The starting design was a 68-residue minibinder that laid two helices across the strands and an adjoining loop of its target, a Hedgehog/Intein (Hint) domain-containing protein from Alphaproteobacteria. All structures and effects on binding described here were computed, and none was tested by experiment.

Target sequence: MKRSSRASMRHLGVLRGDGTLRCHDVVLGSARYEIDGYCTRPGEVIGSGEICMAPAELATAVGRRDLELTTEDGRVLALRFSGSRFDSRASTAHADILAGLPAEDEWRR

Starting binder sequence: NLPFSQLSNKEKVRQYLIAASRVFKLMALARGDGRLYAELERINDELMEGAAESYPRYKADEARAQQQ

The two are predicted to dock like this:
């Protein structure tokens, strides 16, 4: 049995709050977010989380490119909704964070 | 609807990380119970290992798609 994992993906922390989702400079709606950050190797940070919005607003946002979320404290995260299941009544969708995450050493512990 | 083994590597990473996040939240609730905390931590480690195994395969899939 292996004594240590060769694969390492370390949880760094969570960005949580209420923000604003935009496409370019057009506001799509208010969004509650909960985004986990992970270190995949030294210096590489990825983010994965959930975005909660009014269903009508979320429906207009899913599938779009060039989405940006402004977090409660003003950080701008580029994101893209991911997931294969469509539910027009959904108020929550999973997003991959493309850019804007805190560096590995900037997450709260 | 698809069995886990039939999910794309991207979807596998997504499912592992969602599950790990939820177990991590349970760990916070279990801080007063060392045995429960340790068991949840072991489960979280297994989920994170699954994500770490699937992640390079997902990136390889992306690289192949970009060659088109």
């Amino acid at each position: 049995m292996k004594r240590s994992s060769r694969a390492s993906m370390r949880h760094l922390g969570v960005l949580r709050g209420d923000g604003t989702l935009r496409c370019h400079d057009v506001v799509l709606g208010s969004a509650r977010y909960e985004i986990d950050g992970y270190c995949t190797r030294p210096g590489e940070v990825i983010g994965s989380g959930e975005i909660c919005m009014a269903p009508a607003e979320l429906a207009t946002a899913v599938g779009r490119r060039d989405l940006e979320l402004t977090t409660e404290d003003g950080r701008v995260l580029a994101l893209r909704f991911s997931g294969s299941r469509f539910d027009s009544r959904a108020s929550t969708a999973h997003a991959d964070i493309l850019a804007g995450l805190p560096a590995e050493d900037e997450w709260r512990r | 609807n698809l069995p886990f083994s039939q999910l794309s590597n991207k979807e596998k990473v997504r499912q592992y990380l969602i599950a790990a996040s939820r177990v991590f939240k349970l760990m916070a609730l279990a801080r007063g119970d060392g045995r429960l905390y340790a068991e949840l931590e072991r489960i979280n480690d297994e989920l994170m290992e699954g994500a770490a195994e699937s992640y390079p395969r997902y990136k390889a899939d992306e690289a192949r798609a970009q060659q088109q």

On binder helix 1, Arg14 and Ile18 rested against target His94, Leu17 against Tyr38 and Phe24 against His11. Binder Ser21 hydrogen-bonded to target Asp36, while Arg22 and Lys25 formed salt bridges with target Glu50 and Glu34, respectively. On helix 2, Met48, Ala51 and Tyr55 gathered around the target's loop residue Met9, and binder Glu49 and Ala52 met the stretch just before it. Each variant was made from the best design so far, called the template, and compared with it.

## Variant 1: R14L and I18F

Together, R14L and I18F were predicted to be deleterious. Both original side chains had leaned on target His94. The variant had no reliable pose, so its contacts were unknown; losing a charge or crowding the histidine with a ring might each have contributed.

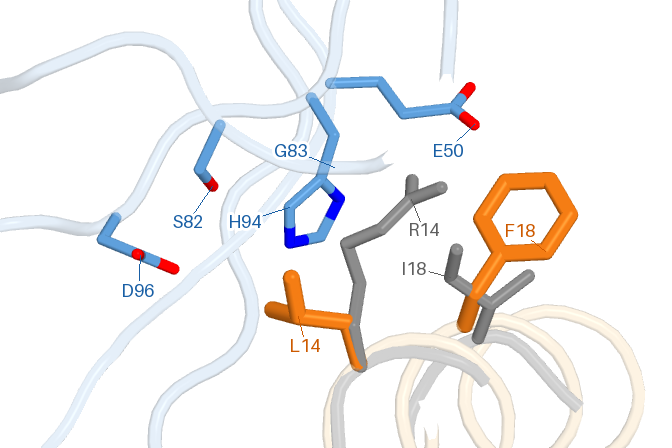
R14L and I18F near target Glu50, His94 and Asp96, with old side chains in gray, new ones in orange and target residues in blue. In every panel, a dashed line is a polar contact in that particular model; the text goes by what most predictions agree on, which may be fewer bonds.

## Variant 2: L17Q and E49L

The predicted effect of L17Q with E49L was strongly negative. Binder Leu17 had contacted target Tyr38, and binder Glu49 target Ser5. A polar amide may have been a poor partner for the tyrosine ring, but the variant could not be placed with confidence, and neither mutation was tried alone.

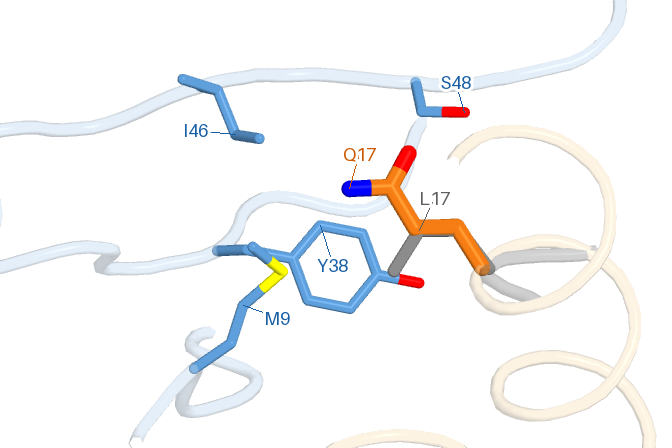
L17Q, overlaid on the template's pose, with target Met9, Tyr38, Ile46 and Ser48.

## Variant 3: R22H

R22H was predicted to be damaging. Binder Arg22 had paired with target Glu50. Histidine is shorter and mostly uncharged at neutral pH, so it probably could not keep that salt bridge, although no dependable pose was available to show this.

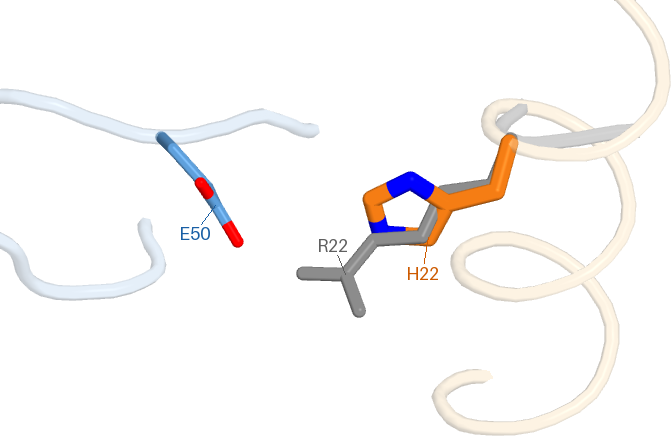
R22H beside target Glu50.

## Variant 4: A52M and Y55E

Combining A52M with Y55E was predicted to be highly deleterious. Binder Ala52 had fitted against target Ala7 and Ser8, while Tyr55 had covered target Met9, Thr40 and Ile46. The new arrangement was uncertain. Methionine may have crowded the loop, and glutamate would have brought a charge to a largely nonpolar patch.

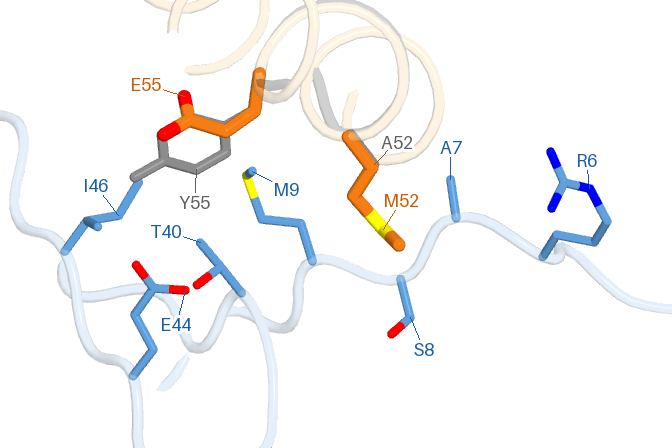
A52M and Y55E, overlaid on the template's pose, near target Ala7, Ser8, Met9, Thr40 and Ile46.

## Variant 5: L17M

For L17M, the predicted effect was negative. No trustworthy pose showed what became of the contact with target Tyr38. Since methionine is also hydrophobic, the result suggested that leucine's branched, less flexible shape mattered here.

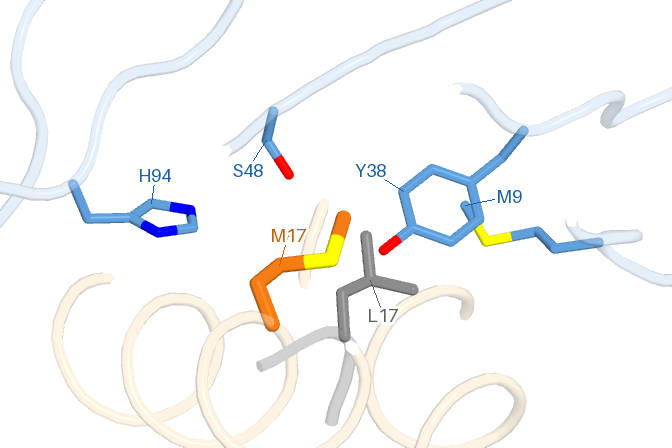
L17M among target Met9, Tyr38, Ser48 and His94.

## Variant 6: K10S and M48Y

The pair K10S and M48Y was predicted to be damaging. Binder Lys10 had only grazed target Asp96, whereas Met48 had nestled against target Met9 and Tyr38. A rigid ring may have fitted there less well than a flexible chain, but the pose was unresolved and the lost lysine could also have mattered.

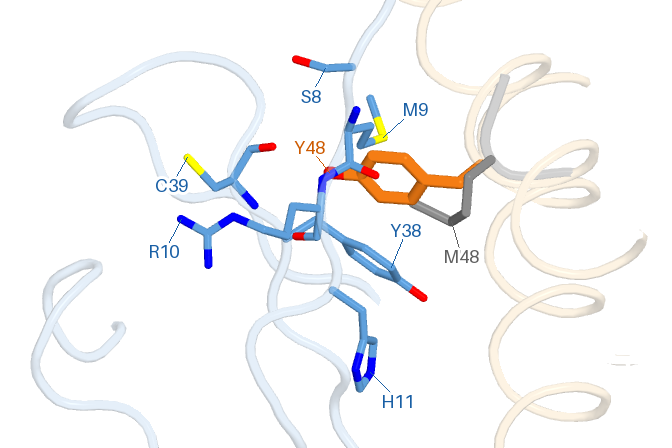
M48Y, overlaid on the template's pose, near target Met9, Arg10, His11 and Tyr38.

## Variant 7: M48R and A51W

M48R with A51W had a negative predicted effect. Both original residues had made nonpolar contact with target Met9. Adding charge and bulk plausibly disturbed that packing, though the variant gave no reliable complex to inspect.

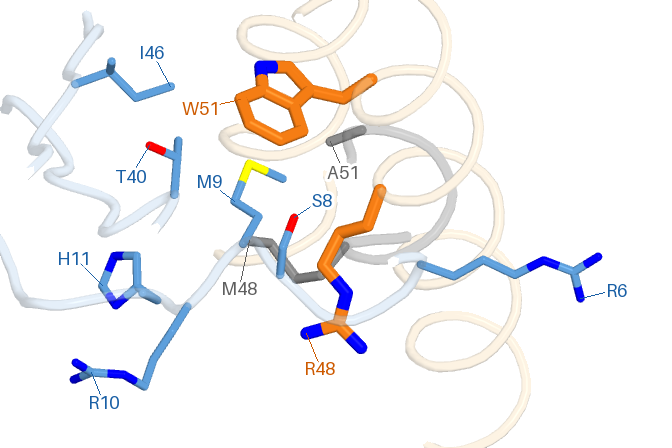
M48R and A51W near target Met9, Arg10, Thr40 and Ile46.

## Variant 8: R22H and A51L

R22H, this time with A51L, was predicted to be deleterious. The mutations altered the binder's partners for target Glu50 and Met9 and left the pose uncertain. Because R22H had already been unfavorable alone, little could be learned about leucine at position 51. The starting design remained the template.

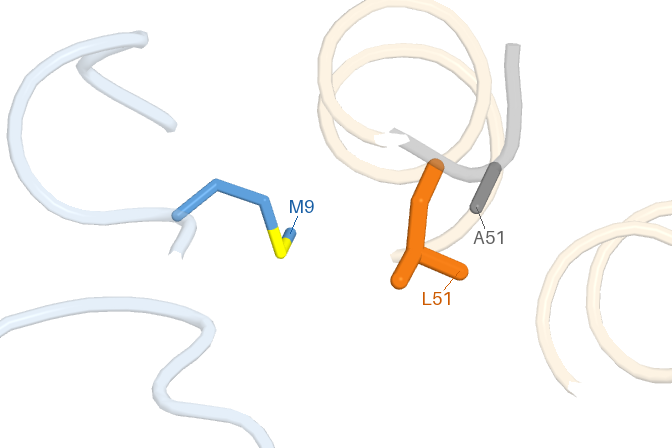
A51L beside target Met9.

## Variant 9: K25R and A52G

Together, K25R and A52G were predicted to be highly advantageous, and both entered the template. Binder Lys25 had paired only with target Glu34, but Arg25 reached Asp36 as well. Arginine's broad guanidinium group is well suited to spanning neighboring carboxylates.

Binder Gly52 only brushed target Ala7, Ser8 and Met9, in the loop where alanine had packed more closely, and binder Ser21 gained a hydrogen bond to target Tyr38. Removing the methyl group may have let the helices settle differently, but the two mutations' contributions could not be separated.

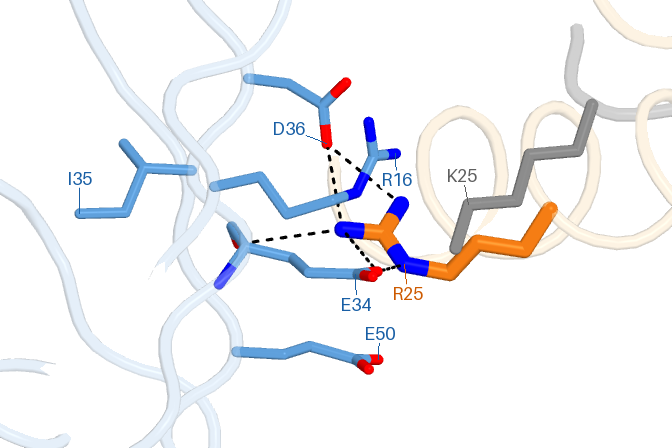
K25R with target Glu34, Asp36 and Glu50.

## Variant 10: R25K and G52Y

The predicted effect of R25K with G52Y was strongly negative. The variant gave up the arginine that had spanned target Glu34 and Asp36, and put a large ring where glycine had skimmed the target loop. Either change could have been costly, and no convincing pose emerged to distinguish them.

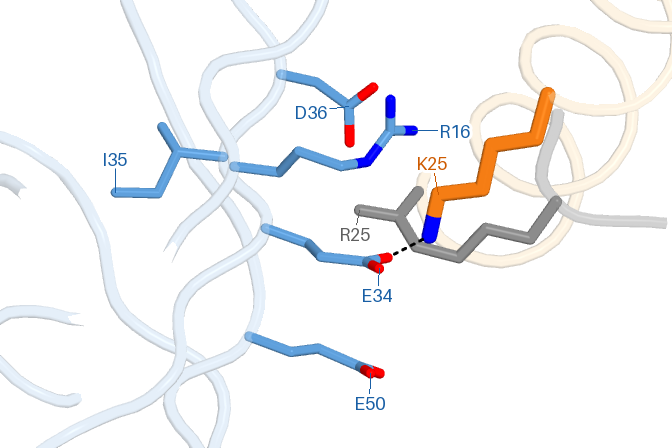
R25K near target Glu34, Asp36 and Glu50.

## Variant 11: F24R

F24R was predicted to be highly beneficial and was carried forward. Binder Phe24 had simply rested on target His11. Arg24 kept that contact, packed against and hydrogen-bonded to target Tyr38, and formed a salt bridge with Asp36. Its long stem apparently preserved the packing while its charged tip reached polar partners that phenylalanine could not satisfy.

The neighbors adjusted too. Binder Arg25 gained a salt bridge to target Glu50, and binder Ser21 lost its hydrogen bond to target Tyr38.

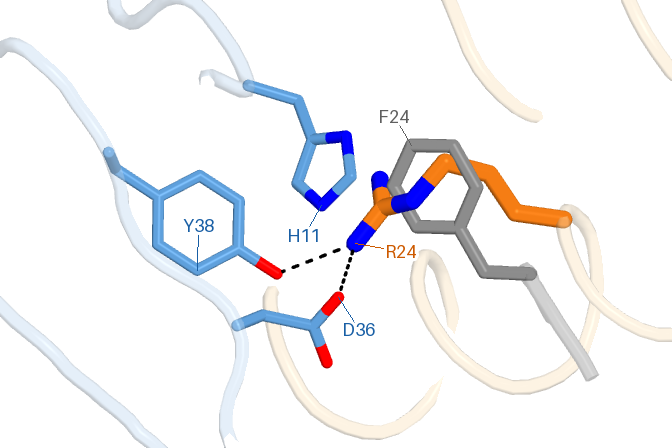
F24R with target His11, Asp36 and Tyr38.

## Variant 12: K10Q and L17R

K10Q with L17R was predicted to be severely damaging. Binder Lys10 had made only glancing contact with target Asp96, but Leu17 had been tucked against target Met9, Tyr38 and Ser48. Burying a charge there seemed the likelier problem, though the mutations were not separated and the pose was unreliable.

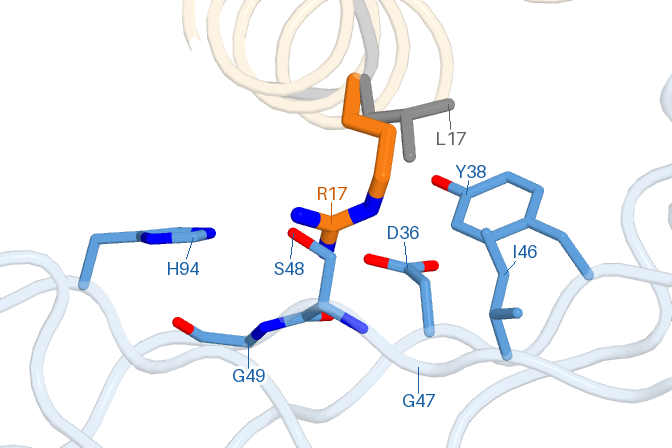
L17R, overlaid on the template's pose, near target Asp36, Tyr38, Ser48 and His94.

## Variant 13: Q15E and E53I

For Q15E with E53I, the predicted effect was strongly negative. Binder Gln15 had scarcely reached target Arg85, and Glu53 had only brushed target Ser4. These marginal contacts did not explain the loss, and the new ones could not be established.

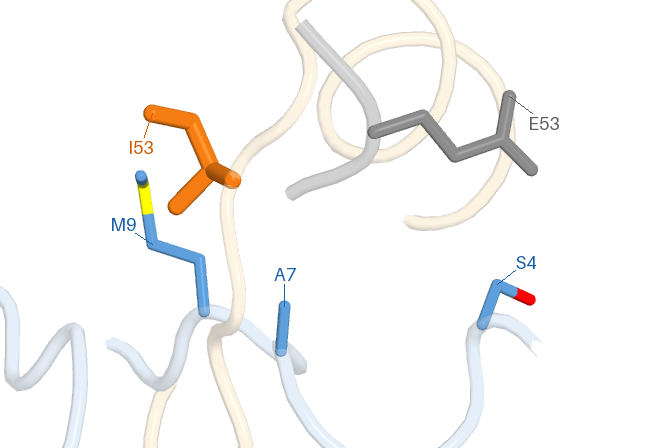
E53I, overlaid on the template's pose, with target Ser4, Ala7 and Met9.

## Variant 14: E53I

E53I alone was predicted to be highly deleterious, so it did not need Q15E to cause a large loss. The pose was again uncertain, and the faint original contact with target Ser4 offered no explanation. Glutamate may have been favored because the site was exposed to solvent or because it supported the binder's own fold.

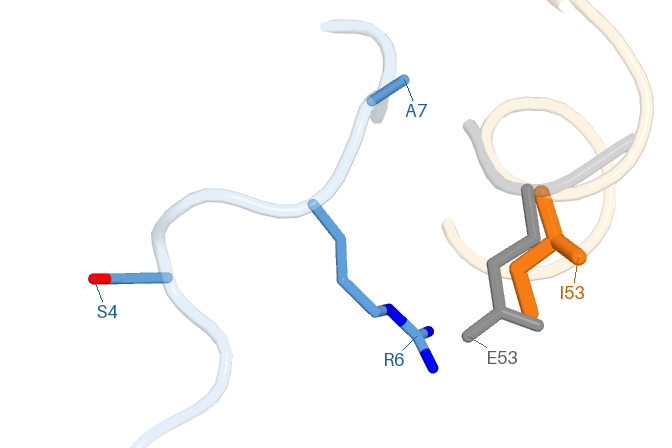
E53I near target Ser4, Arg6 and Ala7.

## Variant 15: R25K and G52A

The double reversion R25K and G52A was predicted to be neutral, and the template stayed unchanged. Binder Lys25 kept the salt bridge to target Glu34 but lacked the one to Glu50. Binder Ala52 settled against target Ser8, and binder Pro56 gained contact with target Ala7, perhaps in compensation.

This variant amounted to the starting design plus F24R. The pair of mutations favored in variant 9 thus added little once Arg24 was present, possibly because Arg24 now supplied the salt bridge to target Asp36.

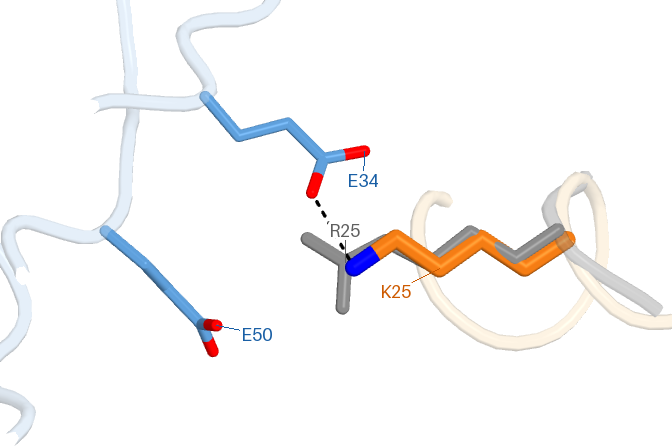
R25K with target Glu34 and Glu50.

## Variant 16: S21V

S21V was predicted to be severely damaging. Binder Ser21 had hydrogen-bonded to target Asp36, whereas valine, lacking a hydroxyl, only grazed Asp36 and Tyr38. The binder shifted, and its Arg14 lost a salt bridge to target Asp96. The small polar side chain had probably helped to position the whole helix.

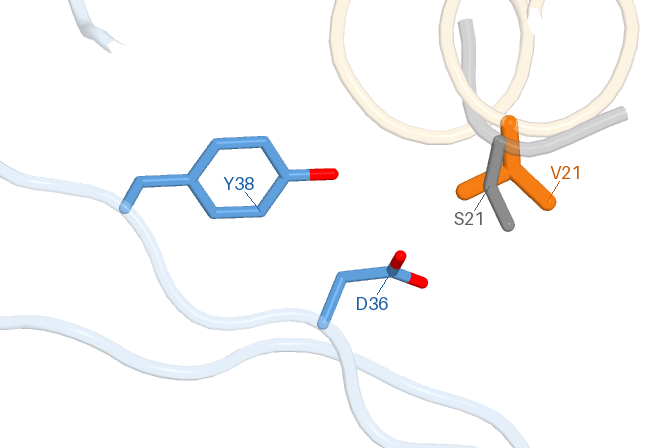
S21V beside target Asp36 and Tyr38.

## The final design and the target's preferences

The best design was variant 11, carrying F24R, K25R and A52G. Its interface was modeled with confidence, and its mutations were together predicted to be highly advantageous relative to the start.

Final binder sequence: NLPFSQLSNKEKVRQYLIAASRVRRLMALARGDGRLYAELERINDELMEGAGESYPRYKADEARAQQQ

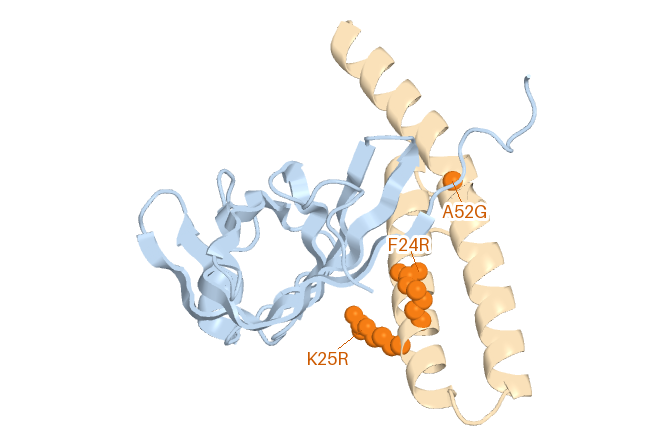
The whole final complex, with the target in pale blue, the binder in pale orange and the side chains that differ from the start as orange spheres.

The predictions favored a binder that met the target's acidic strand residues, Glu34, Asp36 and Glu50, with positive charges and hydrogen-bond donors. On helix 1, this meant a small hydroxyl side chain at 21, arginine at 24, and arginine at 25, where lysine was tolerated alongside Arg24 and Ala52. Arginine was preferred to histidine at 22 in the starting design, although in the final model it had lost its salt bridge and lay near the like charge of target Arg85.

Around this polar center, the favored designs kept close packing: binder Leu17, Met48, Ala51 and Tyr55 on the surface around target Met9, Tyr38 and Ile46, and binder Arg14 and Ile18 on target His94, with Arg14 also pairing with Asp96. Glycine or alanine suited binder position 52, and glutamate suited 53. The predictions argued against valine at 21, methionine at 17 and isoleucine at 53. Less directly, since the evidence came from paired mutations, they also argued against adding charge or bulk around target Met9 and its loop.